# Reading a nanobody interface on a VRR-NUC domain-containing protein

The target, a VRR-NUC domain-containing protein or one domain of it: MRESVIEKKVTEYAKEQGWLSYKWSSPNSRGVPDRLYFKRCLVVVVEFKATNKKPSKLQKEIHKKLNEQGFLVHVIDSIETGKQLFTR

The starting nanobody: QVQLVESGGALVQPGGSLRLSCAASGFTSRIFDMRWYRQAPGKEREWVAAIATSGGDTTYEDSVKGRFTISRDDARNTVYLQMNSLKPEDTAVYYCAAATGAASPRAKYEEGLDHWGQGTQVTVSS

This is the structural model for those sequences.
Amino acid sequence: MRESVIEKKVTEYAKEQGWLSYKWSSPNSRGVPDRLYFKRCLVVVVEFKATNKKPSKLQKEIHKKLNEQGFLVHVIDSIETGKQLFTR
Amino acid sequence: QVQLVESGGALVQPGGSLRLSCAASGFTSRIFDMRWYRQAPGKEREWVAAIATSGGDTTYEDSVKGRFTISRDDARNTVYLQMNSLKPEDTAVYYCAAATGAASPRAKYEEGLDHWGQGTQVTVSS
């Protein structure tokens, strides 16, 4: 399944569950995670991938920088797993 | 029936090493991240390390970087904290926590961590 389909379906579900979401774009830095999700003081950082695909080397470098600042990134490659992330 | 059980806490000399384990059982939902926190007597609980279960990303509190390593056994739903070069300042009860959904991406913060263990005592003393 393509990454864009997974991202769309998971984001639609997250919005139904009350999450505000924006796509993350950084014109001066490539490889940032795909989306941020916000609800009640929580921020969730998600990198979407096609089924069984992994982050690129560039994306992993950015994830490592975020990790150095104390942030985790969720890597999601299925609709089911992505929906579970936003299920209470 | 959901449980997190820590083990491996002990008395060790400064400069020593310990490996803590946290076994998760009874979970019917996916665990998205697991974290270690610690609380010394008279102090507030503080974050130590975190691991995302997807992709294996790890992050550490500054005072433990290079000395502690968090890791995960994919097959056993178990998280470890390898603690090397232990100092008296590392003396604390160490707690494991897990999130079965969205939690704060900033591992320092506890929001969204919905399951906690009972803790295991680590004492670093001469």

The site centers on the target's hydrophobic strand residues Val43 and Val45 and the loop carrying Gly70, Phe71 and Leu72. Around them lie helical residues Asn67, Glu68, Thr81, Gln84 and Leu85, with Trp19 and Arg88 in loops. Numbering is sequential along each chain, not by antibody convention.

Every structure and binding verdict here comes from computation rather than experiment. Each candidate is made from, and compared with, the best design so far, called the template.

## 1. Position 32

What happens on changing phenylalanine 32 to glutamine in CDR1? The candidate ranks far lower. The ring rests against target Thr81, Gln84 and Leu85, whereas glutamine yields no reliable model of the complex. A polar amide probably cannot replace that broad hydrophobic cover.

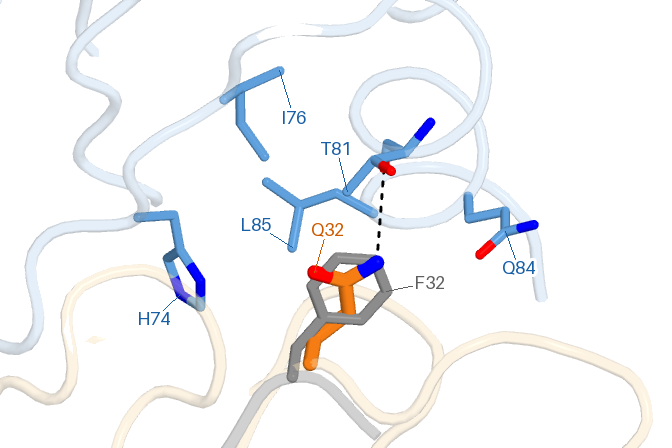
Phenylalanine 32 (old side chain, gray) to glutamine (new, orange), with target residues including Thr81, Gln84 and Leu85 in blue. In every panel, a dashed line is a polar contact in that particular model; the text counts only contacts that most of the models share.

## 2. Position 114

How does aspartate 114 to tyrosine, in CDR3, fare? Computed binding goes down sharply. Aspartate forms a salt bridge with target Arg88, which neutral tyrosine cannot do. That loss may be why the binder's placement becomes uncertain.

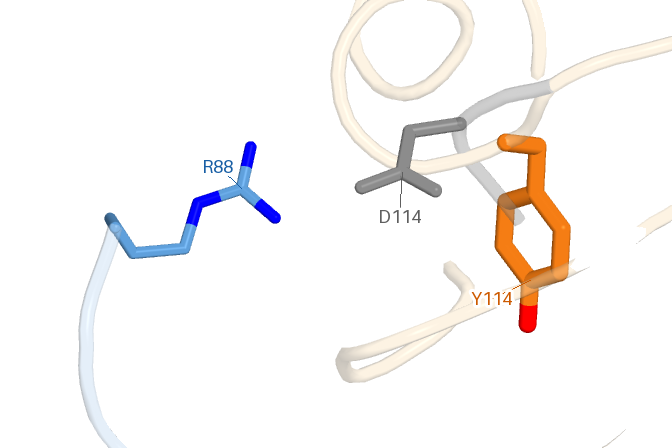
Aspartate 114 to tyrosine near target Arg88, with the candidate overlaid on the template's pose.

## 3. Position 30

What does a CDR1 charge reversal, arginine 30 to glutamate, do? It is predicted to impair binding. Both residues lie against target Thr81, and binder Glu30 and Thr100 gain backbone hydrogen bonds to target Gln84. However, binder Pro105 loses target Val45, suggesting that a gain at the edge comes at the center's expense.

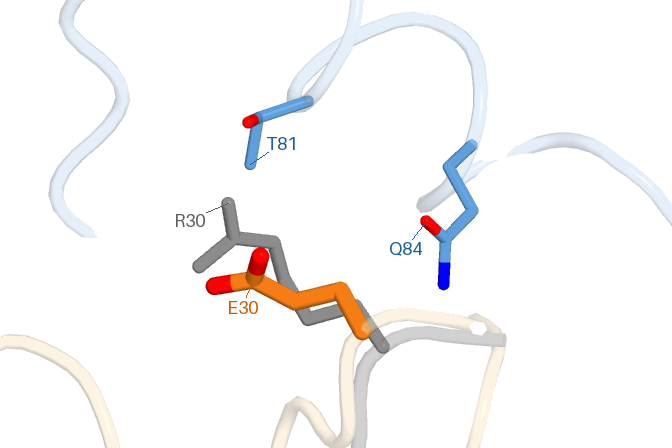
Arginine 30 to glutamate beside target Thr81 and Gln84.

## 4. Positions 59 and 105

What if threonine 59 to asparagine in CDR2 accompanies proline 105 to histidine in CDR3? The pair ranks much lower, with no dependable bound arrangement. In the template, Thr59 hydrogen-bonds to the target's Asn67 backbone and touches its Gly70 and Leu72, while Pro105 nestles against target Val43, Val45 and Phe71. Histidine may crowd that patch, but either substitution could be responsible.

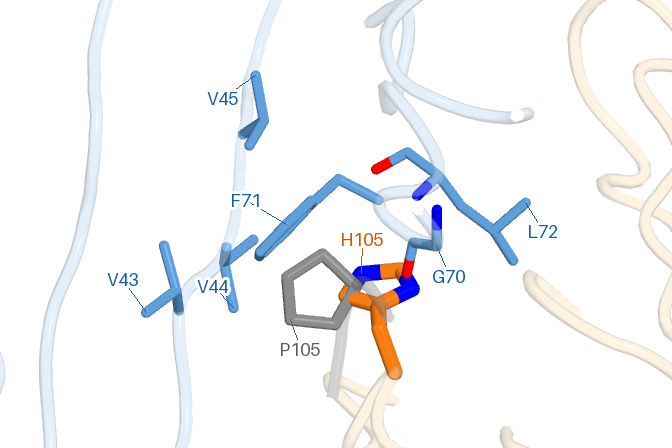
Proline 105 to histidine among target Val43, Val45, Phe71 and Leu72.

## 5. Position 111

Does glutamate 111 to lysine, in CDR3, help or hurt? Computed binding goes down. Glutamate grazes target Leu42, while lysine grazes target Arg88, a like charge. Binder Ala102 and Pro105 gain contact with target Leu85 and Leu72, respectively, but Pro105 leaves target Val43 and Val45, and binder Ala50 leaves Leu72. The loop appears to settle less favorably.

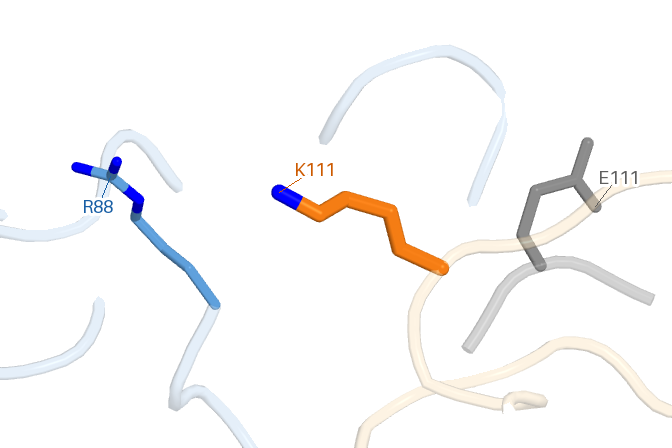
Glutamate 111 to lysine near target Arg88, with the template overlaid on the new pose.

## 6. Position 111

And an uncharged alternative, glutamate 111 to methionine? This is predicted to destabilize the complex greatly, and no trustworthy pose emerges. Glutamate's faint contact with target Leu42 does not explain so large an effect.

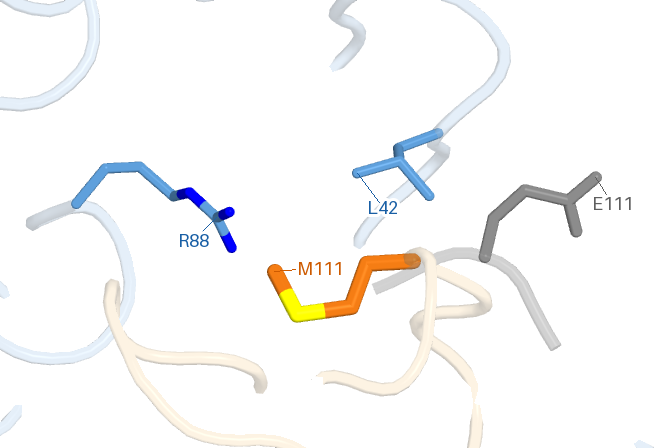
Glutamate 111 to methionine near target Leu42 and Arg88, with the candidate overlaid on the template's pose.

## 7. Position 101

What follows from glycine 101 to glutamate in CDR3? The candidate ranks far below the template. Glycine only brushes target Gln84 and Leu85, and the glutamate version cannot be placed with confidence. Added bulk or negative charge could be at fault; the contacts do not say which.

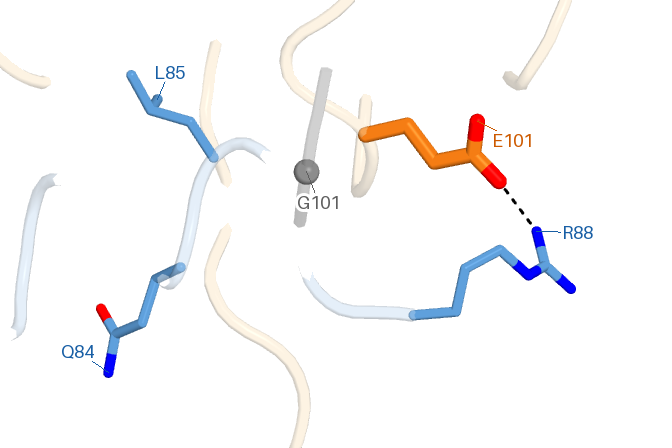
Glycine 101 to glutamate near target Gln84, Leu85 and Arg88.

## 8. Positions 52 and 57

How does CDR2 take alanine 52 to glutamate together with aspartate 57 to histidine? Computed binding drops steeply, leaving the pose unresolved. Ala52 lightly touches target Leu72 and Val73, and Asp57 leans on target Asn67. A charge beside those hydrophobic residues could be costly, though the two substitutions are not separated.

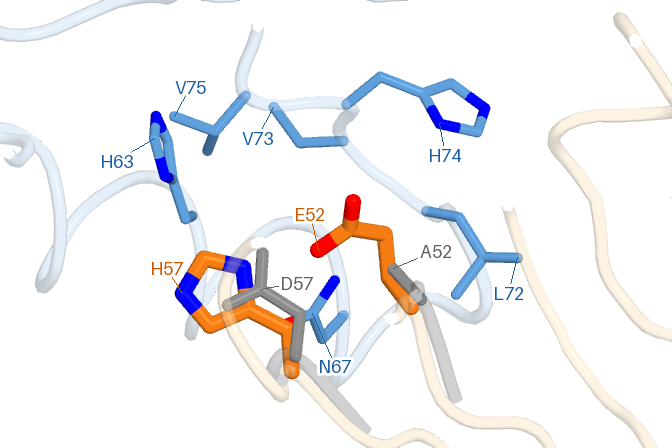
Alanine 52 to glutamate and aspartate 57 to histidine near target Asn67, Leu72 and Val73.

## 9. Position 112

What comes of glycine 112 to tryptophan in CDR3? The candidate ranks lower. Glycine skims target Leu42, and the large ring merely skims Leu42 and Arg88. Binder Asp57 gains a hydrogen bond to target Asn67, and binder Ala102 reaches target Val44 and Phe86. Yet binder Ala50 and Pro105 lose the same hydrophobic contacts as in candidate 5, which may outweigh those gains.

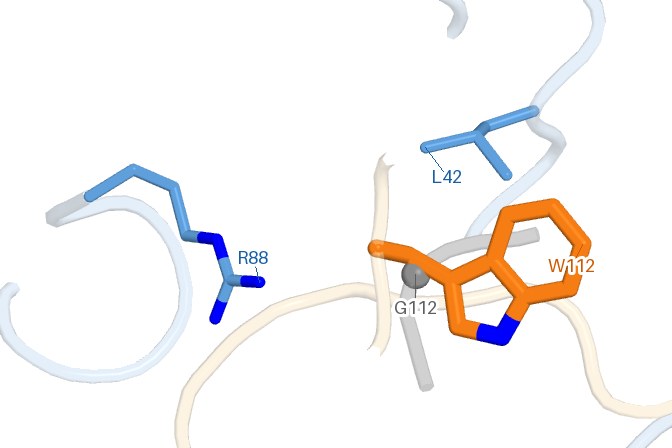
Glycine 112 to tryptophan near target Leu42 and Arg88.

## 10. Positions 52 and 106

What about alanine 52 to isoleucine in CDR2 with arginine 106 to histidine in CDR3? This candidate ranks higher and becomes the template.

Where alanine hardly reaches, isoleucine fits against target Leu72, Val73 and His74, a plausible match for a branched hydrophobic side chain. Histidine keeps arginine's contact with target Phe71, adds Gly70 and hydrogen-bonds to the Gln69 backbone. Binder Asp57 and Pro105 give up packing with target Asn67 and Val45, respectively. Neither substitution can take the credit alone.

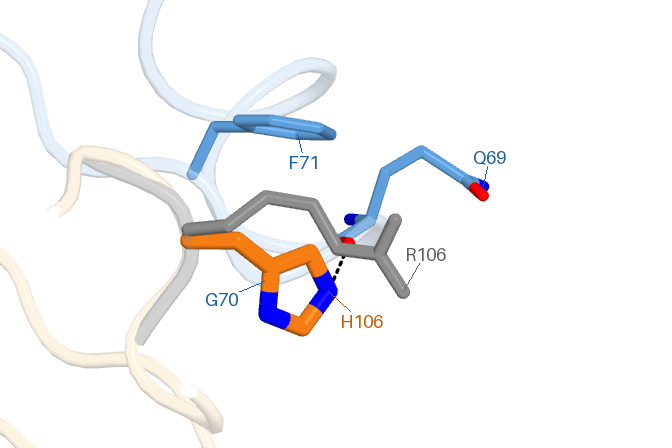
Arginine 106 to histidine beside target Gln69, Gly70 and Phe71.

## 11. Position 101

How does this template respond to glycine 101 to arginine? The substitution is predicted to improve binding and is carried forward. In place of glycine's glancing contacts, arginine lies along target Arg88 and hydrogen-bonds to its backbone. Binder Arg30 and Thr100 also gain backbone hydrogen bonds to target Gln84.

Bulk alone therefore seems an unlikely explanation for glutamate's result on the earlier template. A long hydrogen-bond donor may suit this spot, despite the neighboring positive charge.

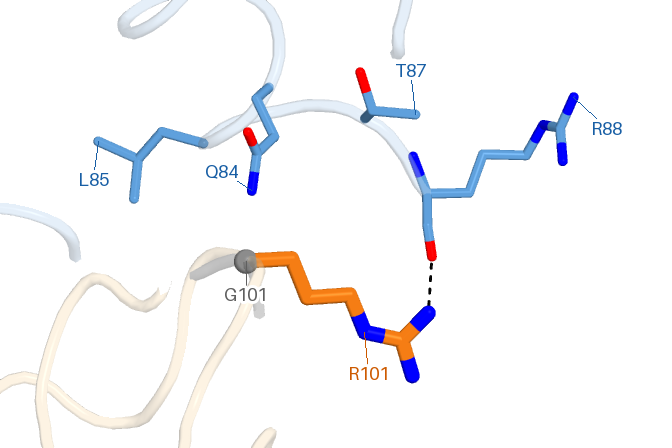
Glycine 101 to arginine near target Gln84, Leu85, Thr87 and Arg88.

## 12. Positions 54 and 102

Where does serine 54 to tyrosine in CDR2, plus alanine 102 to methionine in CDR3, lead? It leads to a much lower rank and no convincing pose. Ser54 hydrogen-bonds to the backbone of target Val75. Ala102 tucks against target Trp19 and Leu85, pairing backbones with the latter. Such close approaches may leave little room for larger side chains, though either change could dominate.

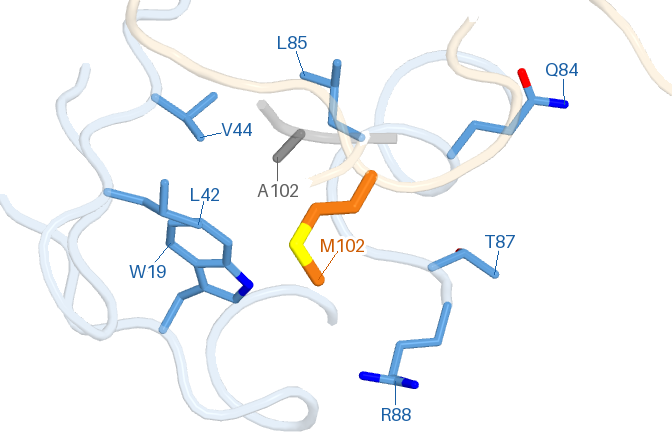
Alanine 102 to methionine among target Trp19, Val44 and Leu85.

## 13. Position 107

What is the effect of alanine 107 to arginine in CDR3? It is predicted to impair binding severely. Alanine's backbone bonds to that of target Gly70, while arginine finds no lasting partner. Binder Thr59 loses contact with Gly70, and binder Lys65 and Arg101 lose their hydrogen bonds to the target, suggesting a wider displacement.

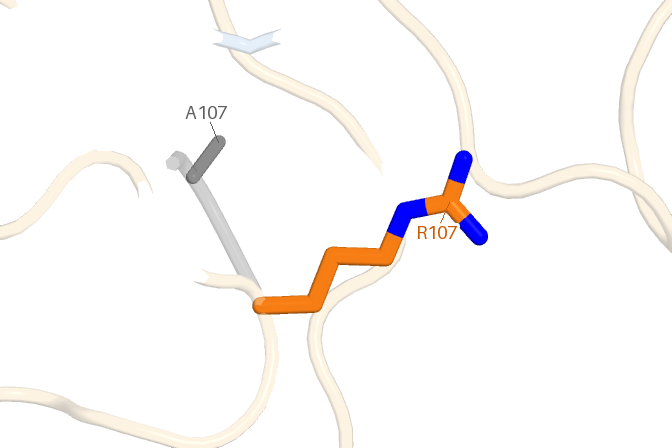
Alanine 107 to arginine, with the template overlaid on the new pose and no target residue close enough to draw.

## 14. Position 104

How does serine 104 to isoleucine, also in CDR3, compare? Computed binding falls a long way. Isoleucine presses against target Leu42, which serine scarcely meets, and binder Asp57 engages target Asn67. However, binder Ser54 loses packing with target Val75, as does binder Thr59 with target Asn67 and Gly70. The charges of binder Arg101 and target Arg88 also draw close. The local gain seems to shift the whole fit.

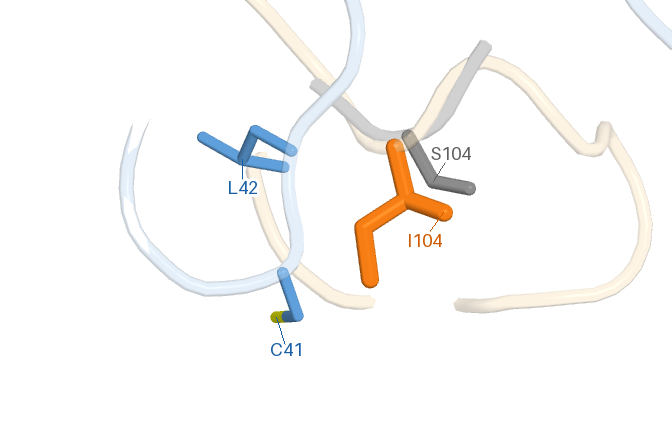
Serine 104 to isoleucine beside target Cys41 and Leu42.

## 15. Position 105

What happens with proline 105 to alanine? It is predicted to stabilize the complex greatly, and the candidate becomes the template. Proline contacts target Val43 and Phe71 and shares a backbone hydrogen bond with Leu72. Alanine gives up that packing, keeps the bond and adds another to the Val43 backbone. Binder Thr59 also gains contact with Leu72.

Proline has no backbone NH to donate. Alanine supplies one, which probably lets CDR3 pair with the target's strand.

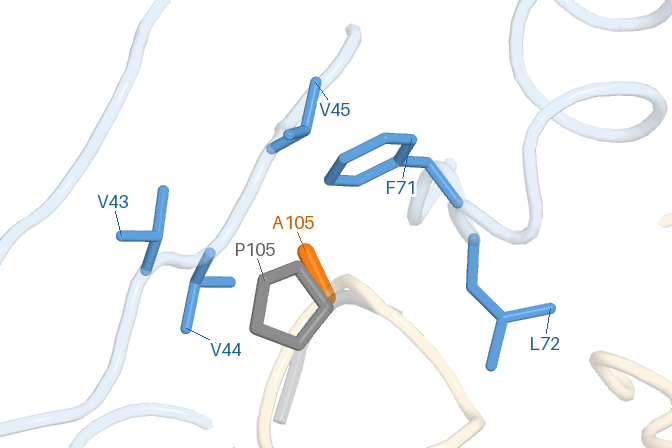
Proline 105 to alanine among target Val43, Phe71 and Leu72.

## 16. Positions 54 and 106

What results from serine 54 to leucine alongside the reversal of histidine 106 to arginine? The candidate ranks far lower. Leucine loses serine's hydrogen bond and only brushes target Val75. Arginine retains target Phe71 but loses the Gln69 bond and Gly70 contact, and binder Ile52 slips from target Val73. The missing hydrogen bonds are a likely cause, although their separate costs are unknown.

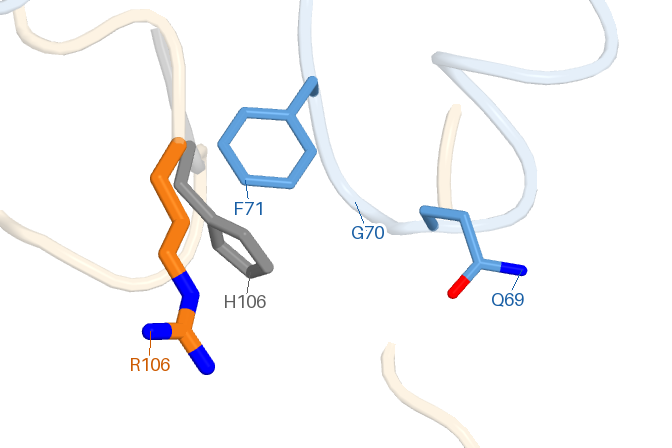
Histidine 106 to arginine beside target Gln69, Gly70 and Phe71.

## The resulting design

Candidate 15 is the best overall and ranks far above the start. It carries alanine 52 to isoleucine, glycine 101 to arginine, proline 105 to alanine and arginine 106 to histidine.

Its sequence: QVQLVESGGALVQPGGSLRLSCAASGFTSRIFDMRWYRQAPGKEREWVAAIITSGGDTTYEDSVKGRFTISRDDARNTVYLQMNSLKPEDTAVYYCAAATRAASAHAKYEEGLDHWGQGTQVTVSS

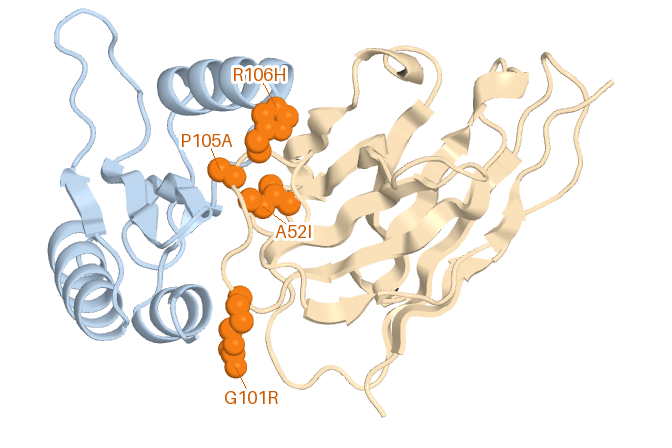
The final complex, with the target pale blue, the binder pale orange and the substituted side chains as orange spheres.

## What this target wants

The predictions favor a CDR3 that pairs its backbone with the target's through small residues: binder Ala102 with target Leu85, Ala105 with Val43 and Leu72, and Ala107 with Gly70. Around these, they favor hydrophobic cover, with an aromatic side chain at binder position 32 against the helix bearing target Leu85, and a branched one at 52 against Leu72.

The favored polar side chains reach the target's backbone: binder Ser54 to target Val75, Thr59 to Asn67 and His106 to Gln69. Support for these three and for Ile52 comes only from paired substitutions. Arginine is preferred at binder position 101 and aspartate at 114, though neither shows a steady contact in the final model.

The predictions argue against bulk at binder positions 104, 107 and 112, glutamate at 30 or 101, glutamine at 32, and lysine or methionine at 111. Above all, they disfavor new peripheral contacts that come at the cost of the central fit.